A flat, greasy patch of protein with a single strong charge in it poses a particular problem for a binder: it must cover the nonpolar surface closely and still satisfy the charge. That is the problem here. The target is a PqqD family peptide modification chaperone from an Actinomycetes bacterium, and the sequence shown may be one domain of it. Proteins of this family are known for holding precursor peptides for the enzymes that modify them.

Target sequence: MVIWSRAGNVLWRSVPGYLVLATDGGTPSEVFGSGSEVWELLQHPVETEALVTALAEAYSTTVELVRPAVERLLEQLLAGGYVEQTG

The site is built largely from strands. Leu11, Trp12, Val15, Tyr18, Val20, Ala22 and Phe32 offer nonpolar or aromatic surface, while Arg13 brings a positive charge and Glu30 a negative one. Loops at the edge add Pro16, Asp24, Gly25, Gly26 and Pro28.

The binder is a nanobody, a single antibody domain that reaches its target mainly through three loops, CDR1, CDR2 and CDR3.

Starting binder sequence: QVQLVESGGGLVQPGGSLRLSCAASGSISSIHLVGWYRQAPGEQRESVASMPRSGGTRYADSVKGRFTISRDNAKNTVALQMNSLKPEDTAVYYCHALRFRRREFYDYWGQGTQVTVSS

Predicted structure:
């Protein structure tokens, strides 16, 4: 039931396996691995389950294997001010 | 300001090797990301290899194991060693640098160097 979206005023660049983000007044943060794919999926608000399902399909693996890493990443992005949650 | 100039392209037979070099006018040690892109006729430009400031390397799946990106901060250059070349590697190869300054991201591109893999 949690919906995630990109926070406002976030600058970013990505290539496969790499994402760099910056907020107002902050220094850039680097995110490795699936972070660039997660960020791409957040172009529109998305429920946690939909996000995890999309990543499991992209990596040809199971939801159970990817969920912990995706949830940890979302919490890190939230703590850095790069995403917002509702619900 | 960063200016990038590529060299080392050319014609090579399948299975051959080439080493591309990119000379930068500014220090690449202060750049957040350096890398190589390529564009074949009628295709969109695609990332081939990249090297973030904090370390590590990233490669497109189509070149992994065959290409190696490296940089030499003393010579202010970025290189792409391309081994086991295939006809599908034929493209114009571009050096790319990403800088964050004054709360903005800036992209810098070279003019490109042609790589042609053909019998």
């Amino acid at each position: 039931m949690v919906i995630w979206s990109r926070a406002g005023n976030v600058l970013w660049r990505s290539v496969p396996g790499y994402l760099v983000l910056a907020t107002d007044g902050g220094t850039p943060s680097e995110v490795f691995g699936s972070g660039s794919e997660v960020w791409e999926l957040l172009q529109h608000p998305v429920e946690t389950e939909a996000l995890v399902t999309a990543l499991a399909e992209a990596y040809s693996t199971t939801v159970e294997l990817v969920r912990p890493a995706v949830e940890r990443l979302l919490e890190q992005l939230l703590a850095g001010g790069y995403v917002e949650q509702t619900g | 300001q960063v200016q990038l100039v590529e060299s080392g392209g050319g014609l090579v037979q399948p299975g051959g090797s080439l080493r591309l070099s990119c000379a930068a006018s500014g220090s690449i040690s202060s750049i957040h990301l350096v890398g190589w892109y390529r564009q074949a006729p009628g295709e969109q430009r695609e990332s081939v290899a990249s090297m973030p400031r904090s370390g590590g390397t990233r490669y497109a799946d189509s070149v992994k194991g065959r290409f190696t990106i490296s940089r030499d901060n003393a010579k202010n250059t970025v290189a792409l060693q391309m081994n086991s070349l295939k006809p599908e590697d034929t493209a114009v190869y571009y050096c790319h640098a990403l800088r964050f300054r004054r709360r903005e991201f800036y992209d810098y591109w070279g003019q490109g160097t042609q790589v042609t893999v053909s019998s």

Residues are numbered sequentially along each chain as shown, not by an antibody scheme. Every structure and every binding result described here is computed by a model; none has been measured. Each step makes one mutation in the current lead, and the result replaces the lead only if it is predicted to bind better. Before reading each outcome, try to guess it from the chemistry.

The first step is leucine 98 to methionine, in CDR3. In the starting design, Leu98 lies against the target's Arg13. The mutation comes out behind in the prediction, so the starting design remains the current lead. The model cannot place the methionine variant reliably, which leaves no new contacts to read. Both side chains are nonpolar, but methionine is more flexible, and that may make it a poorer fit beside Arg13.

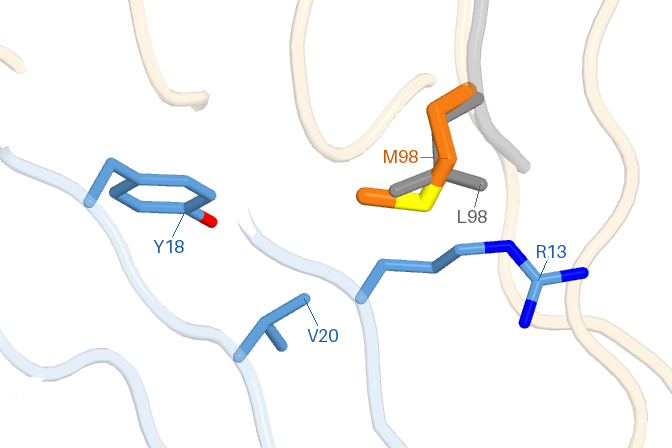
Leucine 98 to methionine, with the target's Arg13, Tyr18 and Val20; the old side chain is gray, the new one orange and the target's residues blue. The close-ups each come from a single predicted structure, whose polar contacts are dashed; the text counts only contacts that most of the models share.

Next comes arginine 103 to valine, also in CDR3. Arg103 makes only light contact with the target's Leu11 and Gly25. The calculation disfavors the change, and the lead stays as it was. Again the variant has no dependable predicted position. Valine is shorter and uncharged, but contacts as light as these do not really explain the loss.

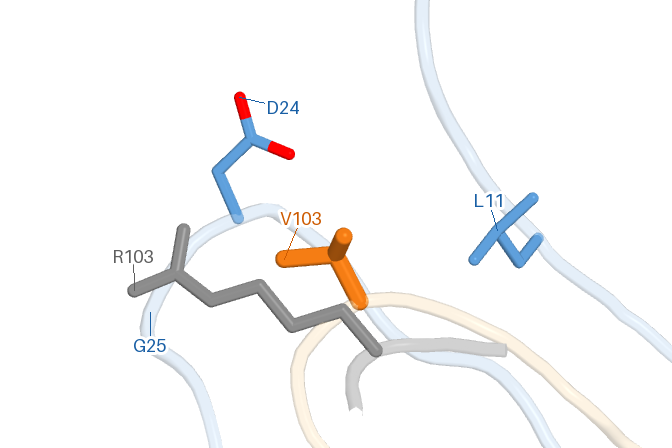
Arginine 103 to valine, near the target's Leu11, Asp24 and Gly25.

The third step is phenylalanine 100 to asparagine. Phe100, in CDR3, rests its ring against the target's Ala22 and Pro28. This mutation is predicted to impair binding, and the lead is unchanged. The model gives no trustworthy placement for Asn100. The likely reason is polarity: asparagine is small and polar, while the surface it would face is nonpolar.

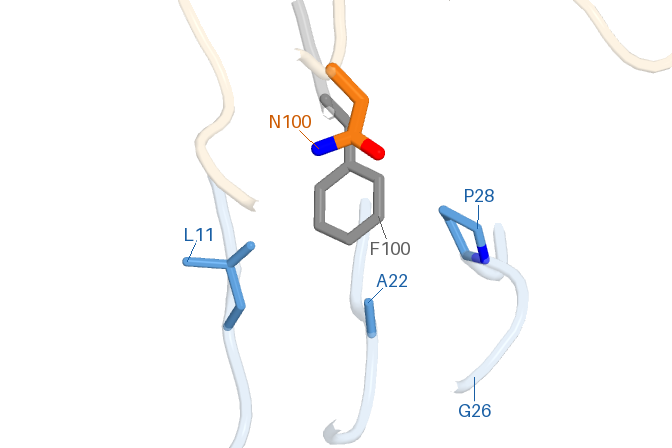
Phenylalanine 100 to asparagine, with the target's Leu11, Ala22, Gly26 and Pro28.

Now aspartate 107 to phenylalanine, near the end of CDR3. Asp107 forms a salt bridge with the target's Arg13, negative charge against positive. The variant falls far behind in the prediction, so the lead stands. Its pose is too uncertain to show what Phe107 would touch. Phenylalanine has no charge to offer Arg13, which probably accounts for much of the damage.

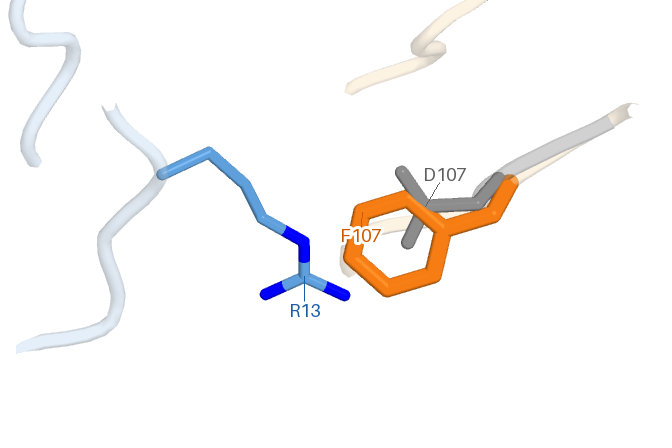
Aspartate 107 to phenylalanine, laid onto the earlier design's pose, with the target's Arg13.

Position 100 returns with phenylalanine 100 to tryptophan. As before, the phenylalanine covers the target's Ala22 and Pro28. This time the mutation comes out ahead in the prediction, and the tryptophan variant becomes the current lead. Trp100 keeps both neighbors and also reaches the target's Leu11. A larger aromatic side chain plausibly covers more of this nonpolar surface.

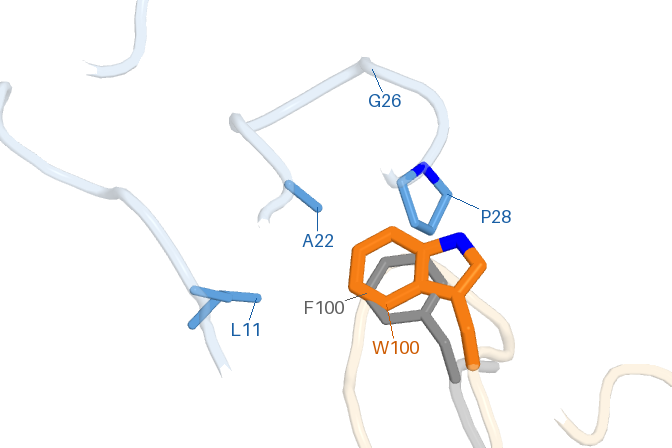
Phenylalanine 100 to tryptophan, with the target's Leu11, Ala22, Gly26 and Pro28.

In CDR2, the next mutation is proline 52 to alanine. Pro52 sits against two aromatic residues of the target, Tyr18 and Phe32. The change is disfavored by the calculation, and the lead with Trp100 is kept. Ala52 still meets both aromatics, but the surroundings shift: the binder's Arg58 gains contact with the target's Pro16, including a hydrogen bond to its backbone, while Ser47 loses Val15 and Arg103 loses Gly25. Alanine offers less nonpolar surface than proline, which may contribute.

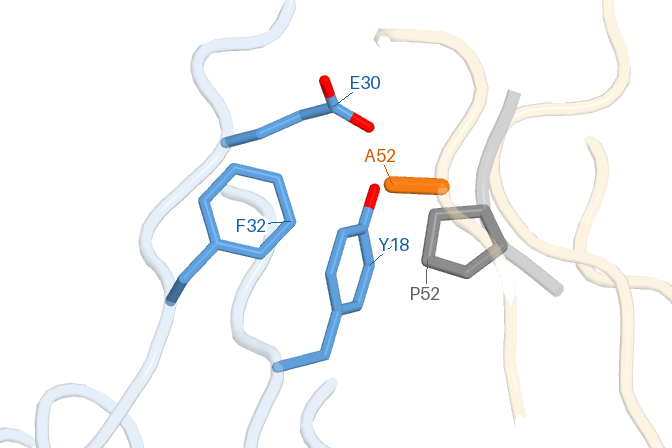
Proline 52 to alanine, with the target's Tyr18, Glu30 and Phe32.

Leucine 33 to threonine moves the test to CDR1. In the current lead, Leu33 nestles against the target's Tyr18. The mutation is predicted to impair binding severely, and the lead does not change. No reliable position emerges for Thr33. Threonine is smaller than leucine and carries a polar hydroxyl, so it probably serves the aromatic neighbor less well.

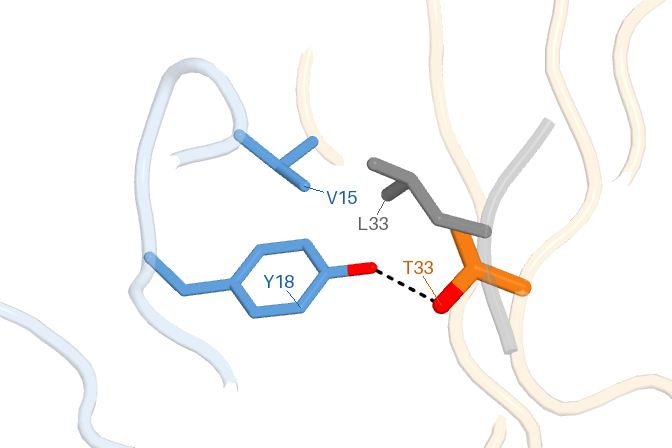
Leucine 33 to threonine, with the target's Val15 and Tyr18.

Arginine 58 to lysine is a conservative swap in CDR2, one positive side chain for another. Arg58 makes a hydrogen bond to the backbone of the target's Gly17 and lies along Gly17 and Phe32. The prediction barely distinguishes the two versions, so the lead is retained. Lys58 touches Gly17 and Tyr18 but loses the hydrogen bond, and the binder's Pro52 loses its contact with Phe32. That so much contact can go without a clear predicted penalty suggests that Arg58's contacts count for little.

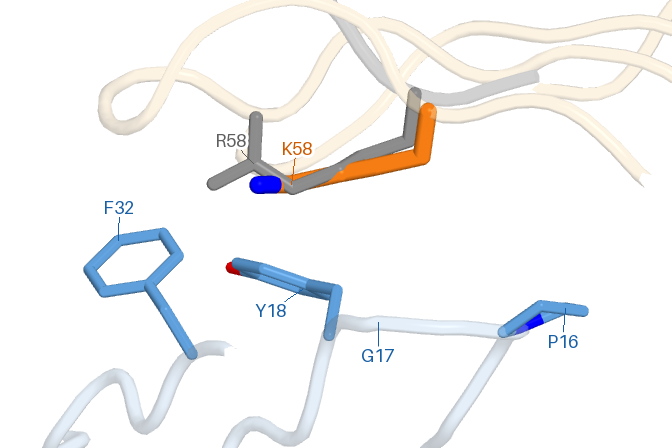
Arginine 58 to lysine, with the target's Pro16, Gly17, Tyr18 and Phe32.

Back in CDR1, the mutation is leucine 33 to valine. The leucine's partner is still the target's Tyr18, and valine, unlike threonine, is fully nonpolar. Even so, the variant lands far behind in the prediction, and the lead holds. Val33 cannot be placed with confidence. Since valine has no polar group to blame, its smaller size is the likelier problem.

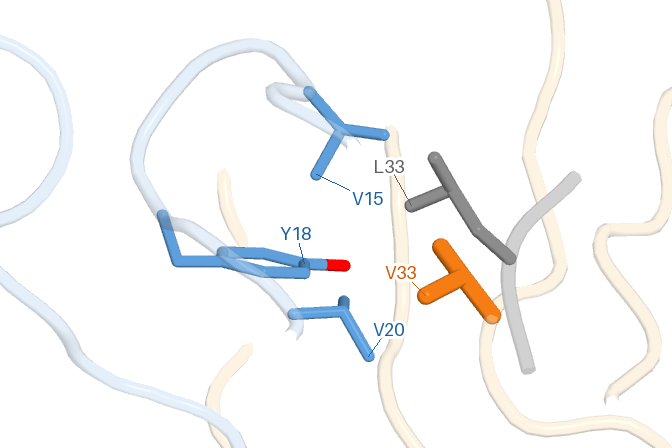
Leucine 33 to valine, with the target's Val15, Tyr18 and Val20.

The following step is phenylalanine 105 to histidine, in CDR3. Phe105 has the broadest set of contacts in the binder: it covers the target's Leu11, Trp12, Arg13 and Val20, and its own backbone makes a hydrogen bond to Arg13. The calculation strongly disfavors histidine, so the lead stays. The variant's pose is unreliable. Histidine is aromatic too, but it is more polar, which probably suits this largely nonpolar setting poorly.

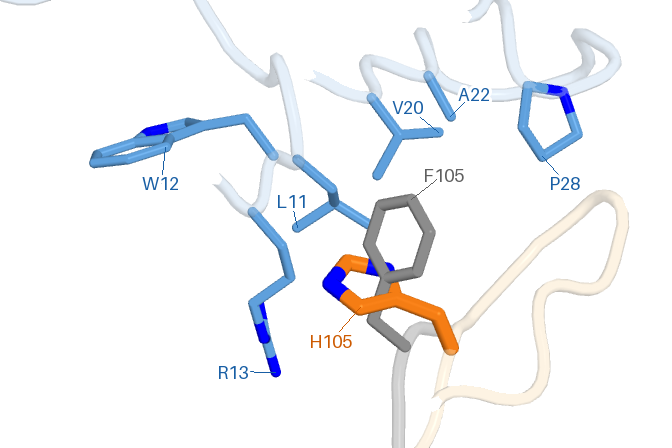
Phenylalanine 105 to histidine, laid onto the earlier design's pose, with the target's Leu11, Trp12, Arg13, Val20, Ala22 and Pro28.

Aspartate 107 to lysine reverses the charge at a position already seen. Asp107 still holds its salt bridge with the target's Arg13. The mutation is predicted to impair binding heavily, and the lead is untouched. The model settles on no clear placement for Lys107. Like charges repel, and a lysine here would put a second positive charge near Arg13.

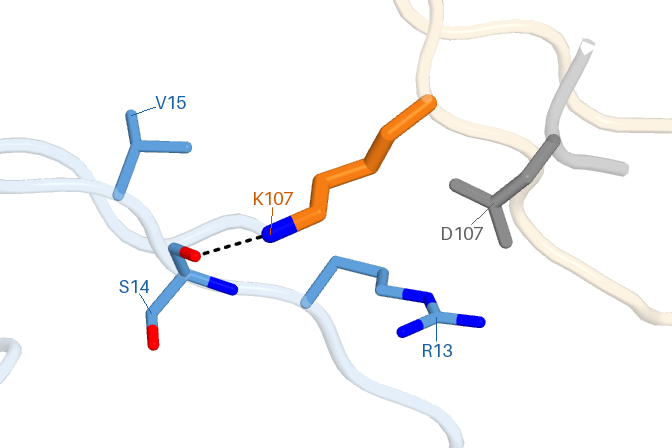
Aspartate 107 to lysine, with the target's Arg13, Ser14 and Val15.

Tryptophan 100 to leucine asks whether any large nonpolar side chain will do at this position. Trp100 covers the target's Leu11, Ala22 and Pro28. Leucine comes out far behind in the prediction, and tryptophan remains in the lead. Leu100 has no position the model can vouch for. Because leucine is nonpolar, polarity cannot be the fault; the loss of a broad aromatic ring is the more likely one.

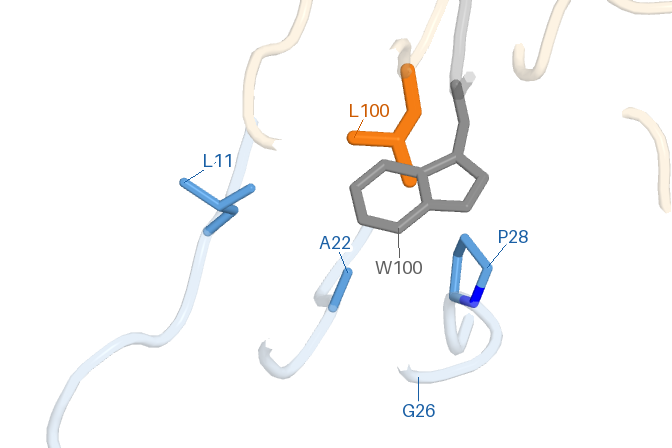
Tryptophan 100 to leucine, with the target's Leu11, Ala22, Gly26 and Pro28.

Another look at position 107 comes with aspartate 107 to serine, a small, polar and uncharged replacement. What is at stake is the same salt bridge with the target's Arg13. The calculation strongly disfavors the variant, leaving the lead in place. No dependable contacts can be read for Ser107. Serine is polar but has no negative charge, so polarity alone does not seem to replace the aspartate.

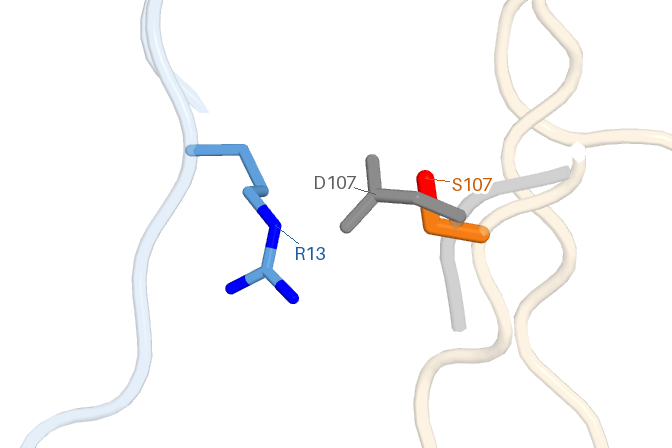
Aspartate 107 to serine, laid onto the earlier design's pose, with the target's Arg13.

Proline 52 to tyrosine tries a much larger side chain in CDR2. Pro52 is in contact with the target's Tyr18 and Phe32. The mutation comes out behind in the prediction and is not carried forward. Tyr52 meets the same two aromatics, yet its neighbors rearrange. The binder's Ser54 loses its hydrogen bond to Glu30, Ser47 loses Val15, and Arg58 exchanges its hydrogen bond to the backbone of Gly17 for one to that of Pro16. The bulk of tyrosine may be what disturbs them.

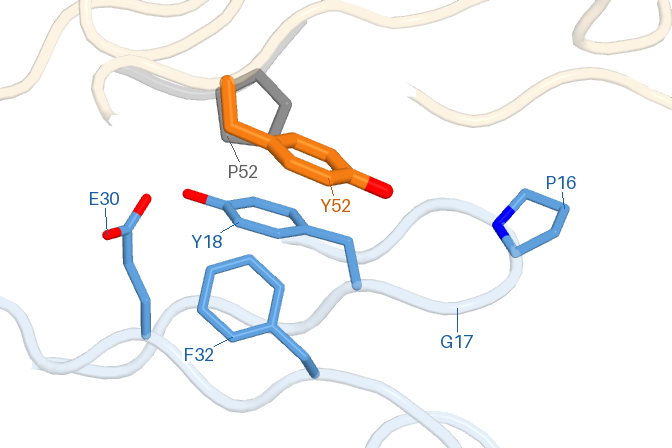
Proline 52 to tyrosine, with the target's Pro16, Gly17, Tyr18, Glu30 and Phe32.

With arginine 58 to glycine, the side chain is removed altogether. Arg58 has its hydrogen bond to the backbone of the target's Gly17 and its contacts with Gly17 and Phe32. The mutation is favored by the calculation, and the glycine variant, which also carries Trp100, is the new current lead. Gly58 only grazes Pro16, and the binder's Arg103 no longer meets Gly25. Contacts are lost, so they do not explain the gain. One possibility is that a long, charged side chain costs more here than it returns, which would fit the near-tie with lysine.

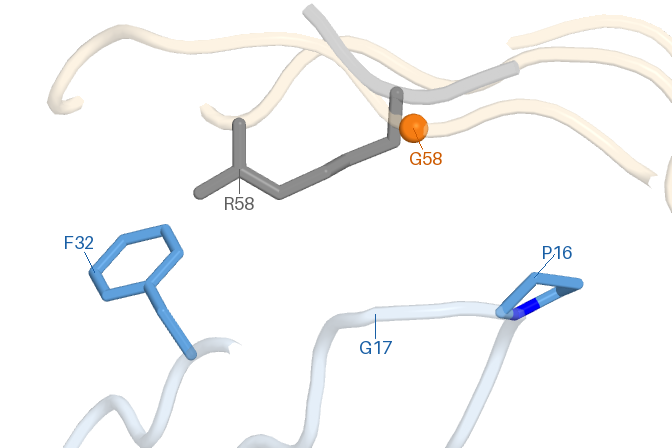
Arginine 58 to glycine, with the target's Pro16, Gly17 and Phe32.

Proline 52 to alanine is now repeated, this time with glycine at position 58. Pro52 again touches the target's Tyr18 and Phe32. In this setting the two versions are predicted to bind about equally, and the lead keeps its proline. Ala52 retains both aromatic contacts, though the binder's Ser54 loses its hydrogen bond to Glu30. The earlier penalty has gone, so the effect of this mutation appears to depend on its surroundings.

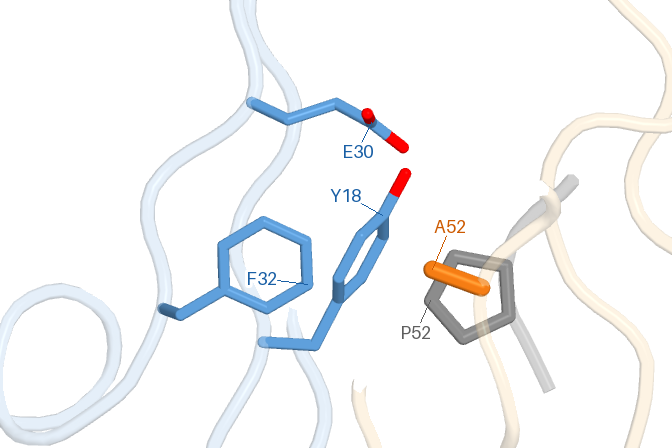
Proline 52 to alanine in the lead with Gly58, with the target's Tyr18, Glu30 and Phe32.

Histidine 32 to leucine turns to CDR1, beside Leu33. His32 lies against the target's Pro28. The leucine variant is predicted to improve binding and becomes the current lead, joining Trp100 and Gly58. Leu32 gives up Pro28 and makes only slight contact with Tyr18 and Val20. Exchanging a polar side chain for a nonpolar one may suit this surface, but such thin contacts leave the reason uncertain.

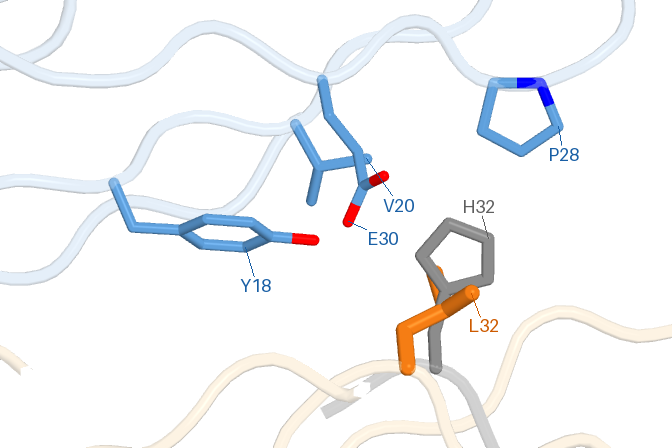
Histidine 32 to leucine, with the target's Tyr18, Val20, Pro28 and Glu30.

Proline 52 to alanine appears once more, now alongside Leu32. The proline's partners are still the target's Tyr18 and Phe32. The calculation sees no real difference, and the lead stays as it is. Ala52 touches the same two residues, and no other contact changes. The smaller side chain seems to be enough in this context.

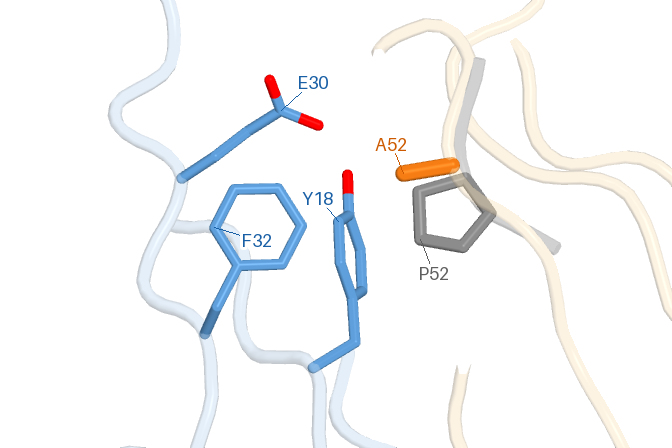
Proline 52 to alanine in the lead with Leu32, with the target's Tyr18, Glu30 and Phe32.

Phenylalanine 105 to tyrosine adds one hydroxyl group to the ring in CDR3. In the current lead, Phe105 covers the target's Leu11, Trp12, Arg13, Val20 and Ala22. The mutation is predicted to impair binding greatly, and the lead is kept. Tyr105 holds on to all of these except Ala22, while the binder's Arg103 regains Gly25. The contact list changes too little to explain so large a drop; a polar hydroxyl in mostly nonpolar surroundings is a plausible cause.

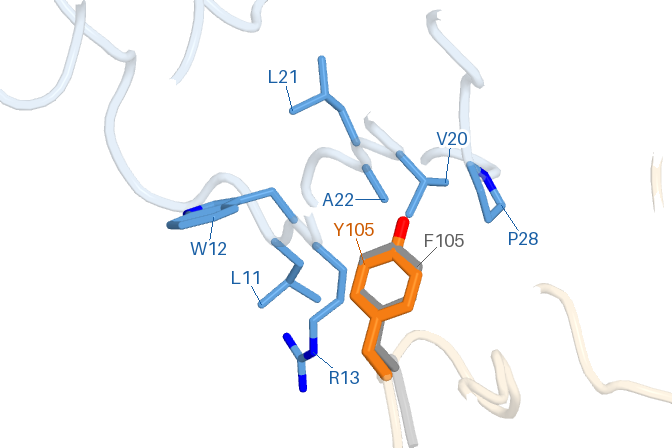
Phenylalanine 105 to tyrosine, with the target's Leu11, Trp12, Arg13, Val20, Leu21, Ala22 and Pro28.

The best design overall is therefore the lead with Leu32, Gly58 and Trp100. It is predicted to bind far better than the starting design, and the model is confident of its interface.

Final binder sequence: QVQLVESGGGLVQPGGSLRLSCAASGSISSILLVGWYRQAPGEQRESVASMPRSGGTGYADSVKGRFTISRDNAKNTVALQMNSLKPEDTAVYYCHALRWRRREFYDYWGQGTQVTVSS

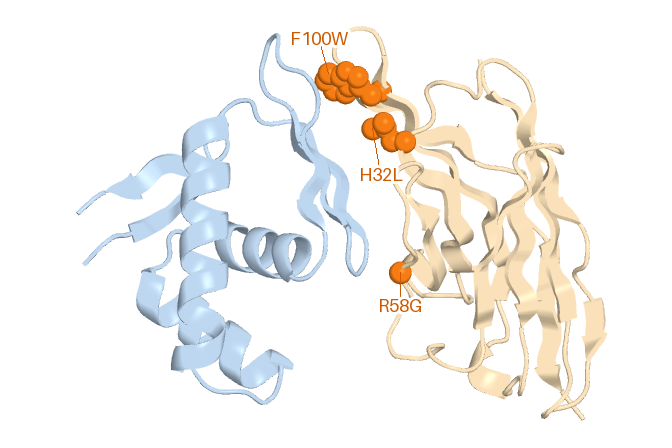
The whole final complex, with the target pale blue, the binder pale orange, and the side chains that differ from the start shown as orange spheres.

What does this target want from a binder? The predictions favor an interface carried mainly by CDR3. Position 105 needs phenylalanine: histidine and tyrosine, both aromatic but more polar, are each strongly disfavored. Position 100 needs a broad aromatic side chain against the target's Leu11, Ala22 and Pro28. Tryptophan is preferred to phenylalanine, while asparagine and leucine both fall behind. Position 107 needs the negative charge of aspartate to pair with the target's Arg13, since phenylalanine, lysine and serine all fare far worse.

In CDR1, position 33 calls for leucine against the target's Tyr18; valine and threonine, both smaller, are predicted to be much poorer. At position 32, leucine is preferred to histidine, though its contacts are slight.

CDR2 is more forgiving. Position 52 needs something compact beside the target's Tyr18 and Phe32: proline serves throughout, alanine matches it only once position 58 is glycine, and tyrosine, tried only before that change, does worse. At position 58, glycine is favored over arginine, and lysine is no better than arginine. Leucine 98 and arginine 103 are best left alone, although one replacement at each is thin evidence.

The predictions therefore advise against putting polar groups into the nonpolar patch, trimming the side chains that fill it, or removing the charge that answers Arg13. They also advise against judging a mutation by its contacts alone: glycine 58 loses contacts and is still predicted to help, while tyrosine 105 keeps most of them and is predicted to do great harm.